Engineer: The target is bacterial zeta toxin: MQAVLFIGLQASGKSSFYKDRFFSTHVRINLDQLRTRHREQKLLSVCLETDLPFVIDNTNPTRRIRSAYIAAARAARYSVIGYYFQSRVEQCLTRNRLRPKPVPDVGILSTARTLERPAFDEGFDALRYVRLTDSGFIDEEWCDAVQ

The starting binder is a nanobody, numbered sequentially along its chain: QVQLVESGGGLVQAGGSLRLSCAVSGRTVSRYNMGWFRQAPGKEREFVAGIRLSGGSTYVADSAKGRFTISRDNAKNSVYLQMDSLKPEDTALYYCAAALLLFDDEEWLEEDFSYWGQGTQVTVSS

Here is the predicted structure of the unmutated complex.
């Protein structure tokens, strides 16, 4: 079974990428939609207990936050796949302002200050880099130099 | 379904020791962050000690530091609370609880724990 973690700022394309690549195959676990960690834990528990593949569609900015999901998934013998979304602050602020329900700019800036680059030593079996372009998403191998 | 059954409670004199056990069934104990909580009569349930799923790091509430030790035995699918130098204020119903996700090492919130045992009574006499 596959546990997918999205990593990146608000308005970096995470939910659109989920719809494009995972909508038919993976349960979406999104804290903004669920509103509470309690509901998130319950939905994750259902996935792990019933062998459902899932995507954690959150900002997931720090190693500490990611480690909770990774530990739970690995203990259930899931493969863990990370997708880092290009998180250029100015681009994310611009895209956010054009969304139907924008978040406050301060939320994006705060997340940007804490965002830690993912690394294989966190327990990822694979890491991908995703960029949103005018012609769609580009999905490529992780390189430590990407931003 | 994961099930948690506590045992090892009882009556003990102040200064004494008890070892509580939590038998986990239905799932392996290594899948969970495990905690002990307690509820004294007329009080809210409070965190006592916890052990994280990854790495086995342990945390003990200030009221129990230096006196209580939590441990896990994966072979017996069990978690233990060793309670030494017991005081009358340790009198409570002790619960074992399990959580799949914990995001903060120092905040062991009751609301994050989805699975609970029935509790075992500990009574410490003067």
């Amino acid at each position: 079974m596959q546990a997918v973690l999205f990593i990146g700022l608000q308005a970096s394309g995470k939910s659109s990428f989920y719809k494009d690549r995972f909508f038919s195959t993976h349960v979406r676990i999104n804290l903004d939609q669920l509103r509470t960690r309690h509901r998130e834990q319950k939905l994750l528990s259902v996935c792990l207990e019933t062998d459902l593949p899932f995507v954690i569609d959150n900002t997931n900015p720090t190693r500490r936050i990611r480690s909770a999901y990774i530990a739970a998934a690995r203990a259930a013998r899931y493969s863990v796949i990370g997708y880092y979304f290009q998180s250029r602050v100015e681009q994310c602020l611009t895209r956010n302002r054009l969304r139907p329900k924008p978040v406050p700019d301060v939320g994006i800036l705060s997340t940007a200050r804490t965002l830690e680059r993912p690394a294989f030593d966190e327990g990822f079996d694979a890491l991908r880099y995703v960029r949103l372009t005018d012609s769609g998403f580009i999905d490529e191998e992780w390189c430590d130099a990407v931003q | 379904q994961v099930q948690l059954v506590e045992s090892g409670g009882g009556l003990v004199q102040a200064g004494g020791s008890l070892r509580l056990s939590c038998a986990v069934s239905g799932r392996t104990v290594s899948r969970y962050n495990m905690g002990w909580f307690r509820q004294a009569p007329g009080k809210e349930r409070e965190f006592v000690a916890g052990i994280r799923l990854s790495g086995g790091s342990t945390y003990v509430a200030d009221s129990a530091k230096g006196r209580f030790t939590i441990s896990r035995d994966n072979a017996k699918n069990s978690v233990y609370l060793q309670m030494d130098s017991l005081k009358p204020e340790d009198t409570a119903l002790y619960y074992c609880a399990a959580a799949l996700l914990l995001f903060d090492d120092e905040e062991w919130l009751e609301e994050d724990f989805s699975y609970w045992g029935q509790g075992t009574q500990v009574t410490v006499s003067s």

Where do they meet?

Analyst: Every structure and binding effect here is computed, not measured. The site is helical. The binder's CDR3 places L100, L101 and F103 against a largely hydrophobic patch that includes target L44, L48, I65, A68 and Y69. Polar target residues such as Q41, S45, E49 and R64 offer hydrogen bonds or salt bridges. CDR1 reaches target E49, A75 and A76, while CDR2 meets target A71.

Engineer: Consider L100→V in CDR3. Does it raise, lower or preserve binding?

Analyst: It raises predicted binding. Leucine rests against target S45 and L48, whereas valine meets L44 and S45. The shorter, branched side chain may fit this helix better, even though binder D105 loses its salt bridge to target R64. This candidate becomes the parent sequence, on which further mutations are made.

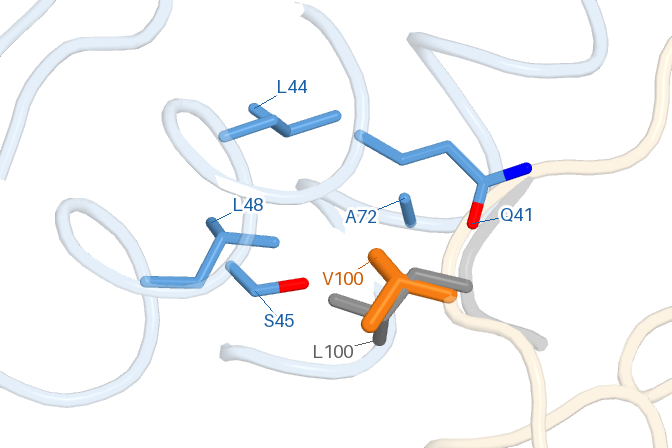
L100→V near target L44, S45 and L48, with the old side chain gray, the new one orange and target residues blue. The close-ups each come from a single predicted structure, whose polar contacts are dashed; a bond that most other predictions lack is treated as absent in the text.

Engineer: Does the S57→R candidate, changed in CDR2, outperform the parent sequence?

Analyst: No, they are predicted to perform alike. Neither side chain keeps a stable contact with the target, which probably explains the indifference. A backbone hydrogen bond to target Q41 shifts from binder L101 to V100. Serine stays.

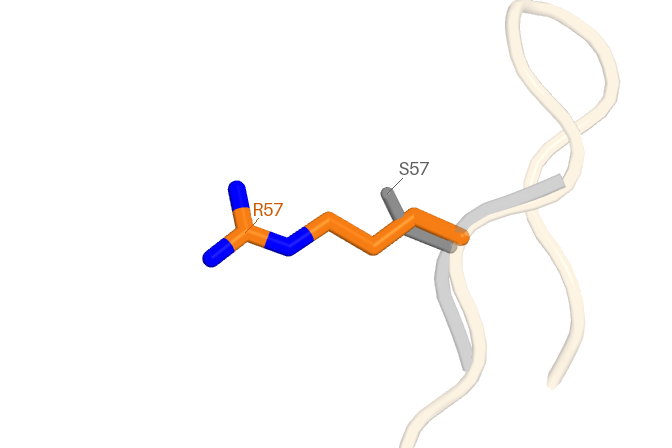
S57→R, with no target residue close enough to draw.

Engineer: Is binding lost with L53→F in CDR2?

Analyst: Yes, predicted binding declines sharply. Leucine lies against target A71, and with phenylalanine the binder cannot be placed reliably. The ring may be too bulky so close to the helix. Leucine stays.

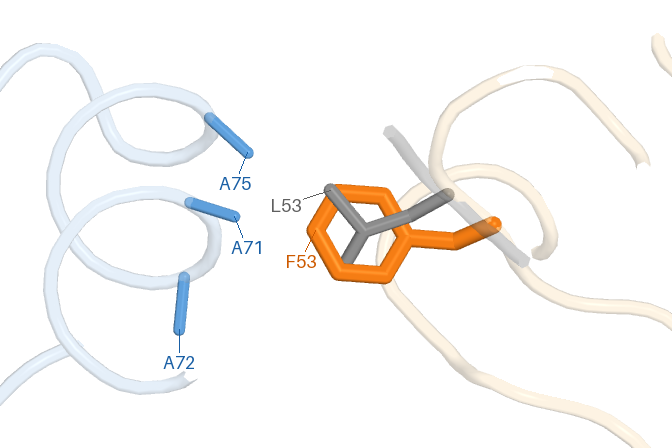
L53→F beside target A71, A72 and A75.

Engineer: Is binding impaired by V100→T together with L101→Y in CDR3?

Analyst: Yes, severely in the prediction, so neither is kept. Binder V100 contacts target L44 and S45, and binder L101 nestles among target Q41, L44, A68 and Y69. The candidate has no dependable bound arrangement. Added hydroxyls and a large ring may suit this greasy patch poorly, but the two effects cannot be separated.

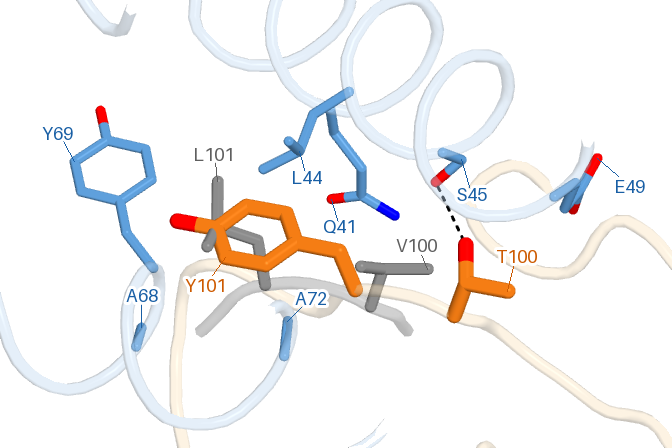
V100→T and L101→Y among target Q41, L44, S45, A68 and Y69.

Engineer: What's the effect of L101→R alone?

Analyst: Negative, and predicted to be strongly so. Leucine's close fit gives way to an uncertain placement of the whole binder. Burying a long, charged side chain beside target L44 and Y69 is probably costly. Leucine remains.

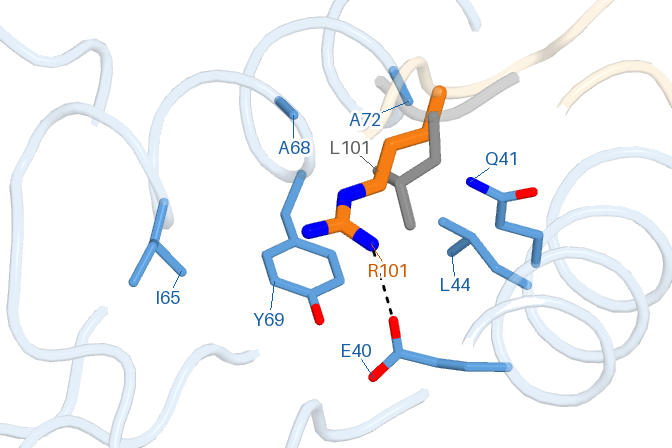
L101→R among target E40, Q41, L44, A68 and Y69.

Engineer: Give a verdict on A99→M in CDR3: tighter, looser or the same?

Analyst: Tighter, as modelled. Both residues only graze target Q41, so direct contact does not explain it. Elsewhere, binder R27 gains a salt bridge and binder Y32 a hydrogen bond to target E49, while the binder's V100 backbone bonds to target Q41. Methionine may help by settling the loops, and it joins the parent sequence.

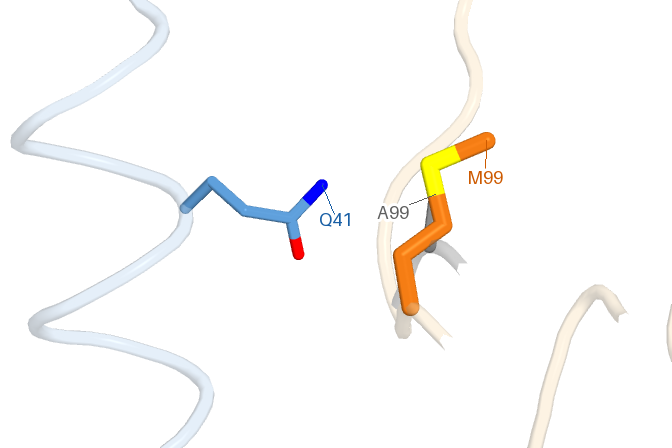
A99→M near target Q41.

Engineer: Consider L102→G in CDR3. Does binding rise, fall or hold?

Analyst: It is predicted to fall. Either residue merely brushes target A68, but with glycine, binder F103 loses its backbone hydrogen bond to target R64. Glycine may make the loop too flexible, so leucine stays.

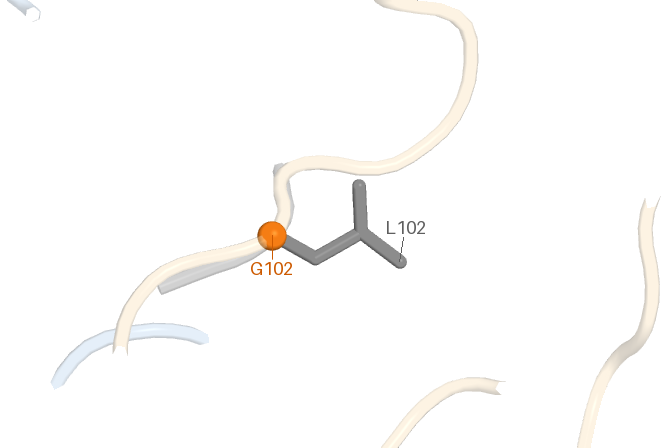
L102→G, with no target residue near enough to show.

Engineer: Does R27→Y in CDR1 outperform the parent sequence?

Analyst: No, its predicted binding is far weaker. Arginine forms a salt bridge with target E49 and a hydrogen bond to its backbone. With tyrosine, no convincing complex emerges, perhaps because a rigid, neutral ring cannot replace a flexible positive group. The mutation is dropped.

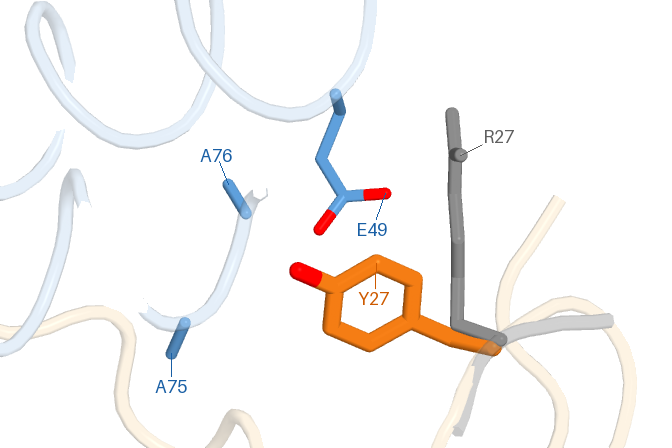
R27→Y laid onto the parent sequence's pose, near target E49, A75 and A76.

Engineer: Is binding lost when L53→F in CDR2 accompanies V100→P in CDR3?

Analyst: Yes, computed binding drops steeply, and neither is kept. In the parent sequence, L53 touches target A71, while V100 meets target L44 and L48 and bonds through its backbone to target Q41. The candidate's position is unresolved. Proline lacks a backbone NH and could distort the loop, but L53→F is already damaging alone, so proline's share is unknown.

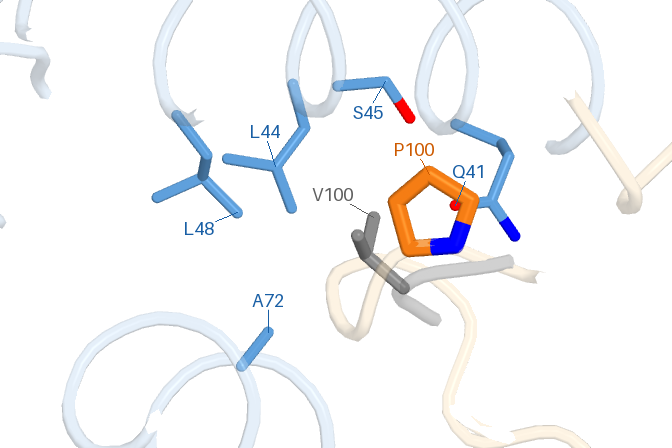
V100→P laid onto the parent sequence's pose, near target Q41, L44 and L48.

Engineer: Is binding impaired by V100→L, which restores the original CDR3 residue?

Analyst: Yes, the prediction is weaker binding. Leucine contacts target Q41, S45 and L48 but gives up L44. Binder Y115 gains a hydrogen bond to target S45, yet the binder's R27 salt bridge and Y32 hydrogen bond to target E49 disappear. Valine again appears to seat the binder better, and it stays.

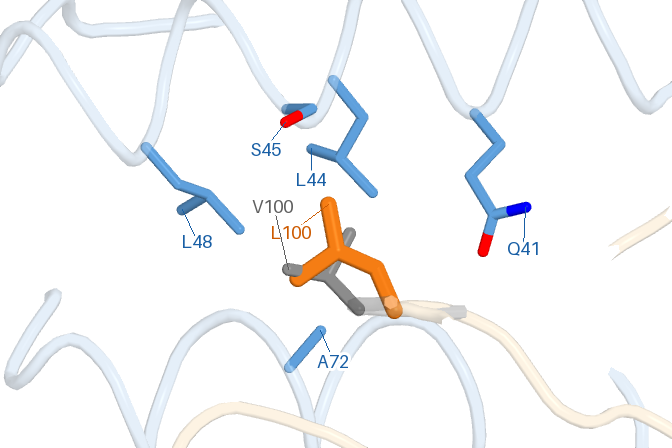
V100→L beside target Q41, L44, S45 and L48.

Engineer: What's the effect of D104→E in CDR3?

Analyst: Negative, by prediction. Aspartate forms a salt bridge with target R64, whereas glutamate simply leans on it. Binder D105 picks up a bridge to that arginine, but binder F103 loses its backbone bond to it. The extra length may shift the loop despite the unchanged charge. The mutation is discarded.

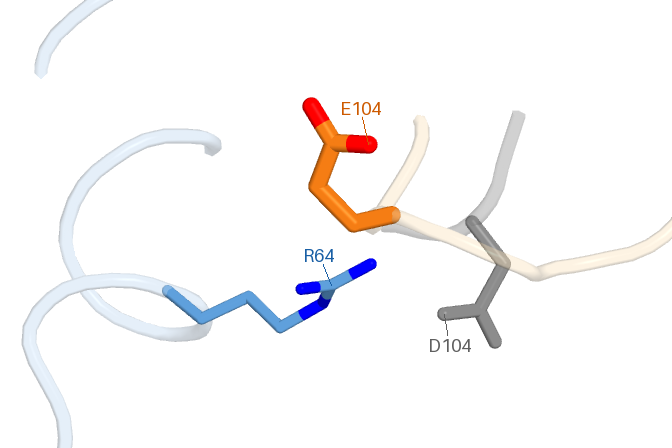
D104→E beside target R64.

Engineer: Give a verdict on R31→K in CDR1 plus L101→V in CDR3: tighter, looser or the same?

Analyst: Much looser, as modelled, and the binder sits differently. Arginine bonds to the backbone of target L48 and touches A76, while lysine finds no lasting partner. Valine trades leucine's hydrophobic seat and backbone bond to target Q41 for a backbone bond to target R37. Either seemingly conservative change could be responsible, and neither is kept.

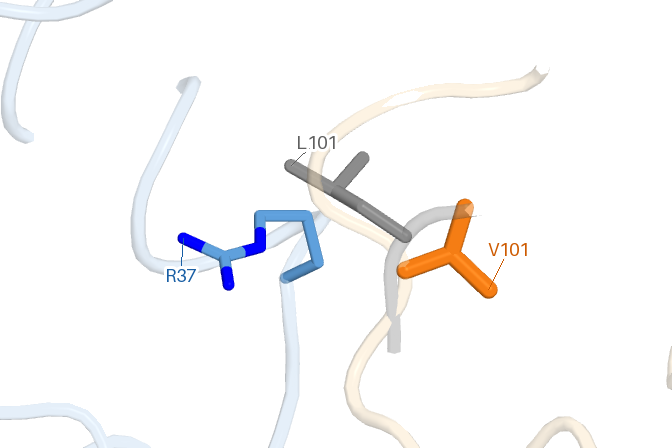
L101→V near target R37, with the old binder laid onto the new pose.

Engineer: Consider F103→Y in CDR3. Does it raise, lower or preserve binding?

Analyst: It lowers predicted binding greatly. Phenylalanine fits against target R37, I65, A68 and Y69. Tyrosine adds a hydrogen bond to target E40 but loses I65 and A68. Accommodating the hydroxyl seems to draw the ring away from its nonpolar partners. Phenylalanine stays.

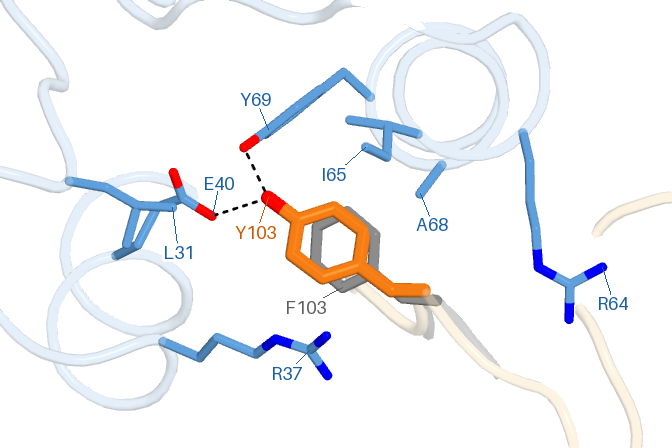
F103→Y among target R37, E40, I65, A68 and Y69.

Engineer: Does S114→I in CDR3 outperform the parent sequence?

Analyst: Yes, it is predicted to bind better. Serine scarcely reaches target S45, while isoleucine lies along target Q41 and K42, and binder V100 also settles against that glutamine. Covering the carbon portions of these polar side chains apparently outweighs the losses: binder R27's salt bridge to target E49, V100's contact with target L48 and F103's backbone bond to target R64. Isoleucine is carried forward.

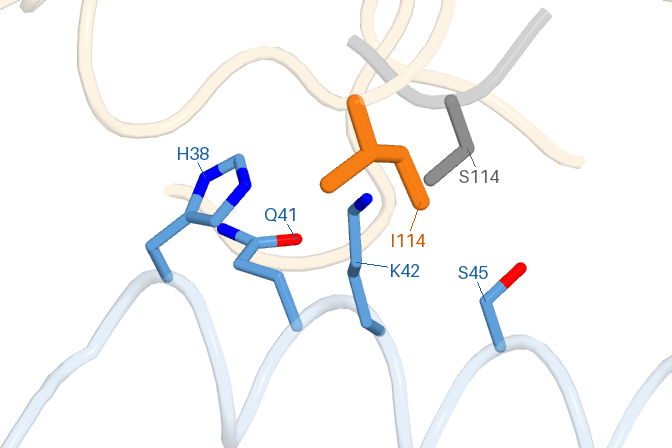
S114→I beside target H38, Q41, K42 and S45.

Engineer: Is binding lost with R27→K in CDR1 plus D104→S in CDR3?

Analyst: No, predicted binding is gained, and both are kept. Lysine preserves arginine's contact with target E49 and the hydrogen bond to its backbone. Serine gives up the salt bridge and only skims target R64, while binder Y115 gains close contact with target E49. These contacts do not clearly explain the gain, and neither mutation can be credited alone.

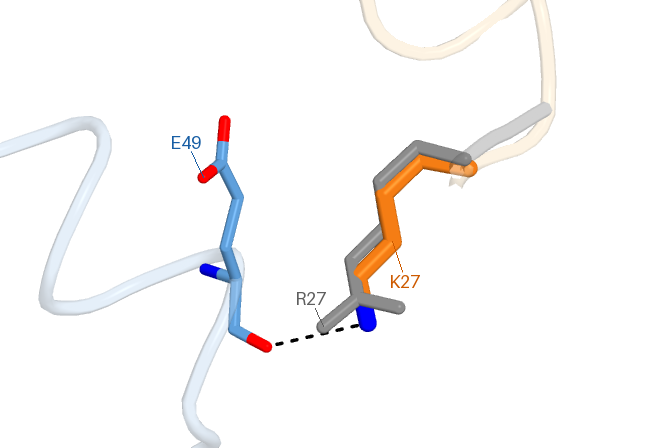
R27→K beside target E49.

Engineer: Which design is best overall?

Analyst: The one carrying R27→K, A99→M, L100→V, D104→S and S114→I. It is predicted to bind far better than the start, with a confidently modelled interface: QVQLVESGGGLVQAGGSLRLSCAVSGKTVSRYNMGWFRQAPGKEREFVAGIRLSGGSTYVADSAKGRFTISRDNAKNSVYLQMDSLKPEDTALYYCAAMVLLFSDEEWLEEDFIYWGQGTQVTVSS

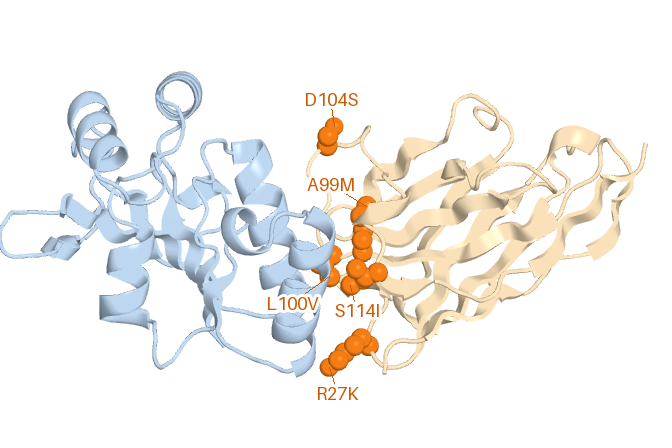
The final complex, with the target pale blue, the binder pale orange and side chains that differ from the start as orange spheres.

Engineer: What does this target want from a binder?

Analyst: The predictions favor a closely fitted hydrophobic CDR3: valine at 100 against target L44, leucine at 101 between target L44 and Y69, phenylalanine at 103 against target I65 and A68, and isoleucine at 114 over target Q41 and K42. Binder M99 and L102 seem to help indirectly. Around that core, they favor leucine at binder 53, a flexible positive residue at 27, and binder Y32 and Y115 hydrogen bonding to target E49. A salt bridge to target R64 appears dispensable.

On the binder, they disfavor phenylalanine at 53, tyrosine at 27 or 103, the longer leucine at 100, arginine at 101, glycine at 102 and glutamate at 104. Above all, they favor keeping the central side chains nonpolar and matched in size to the patch they cover.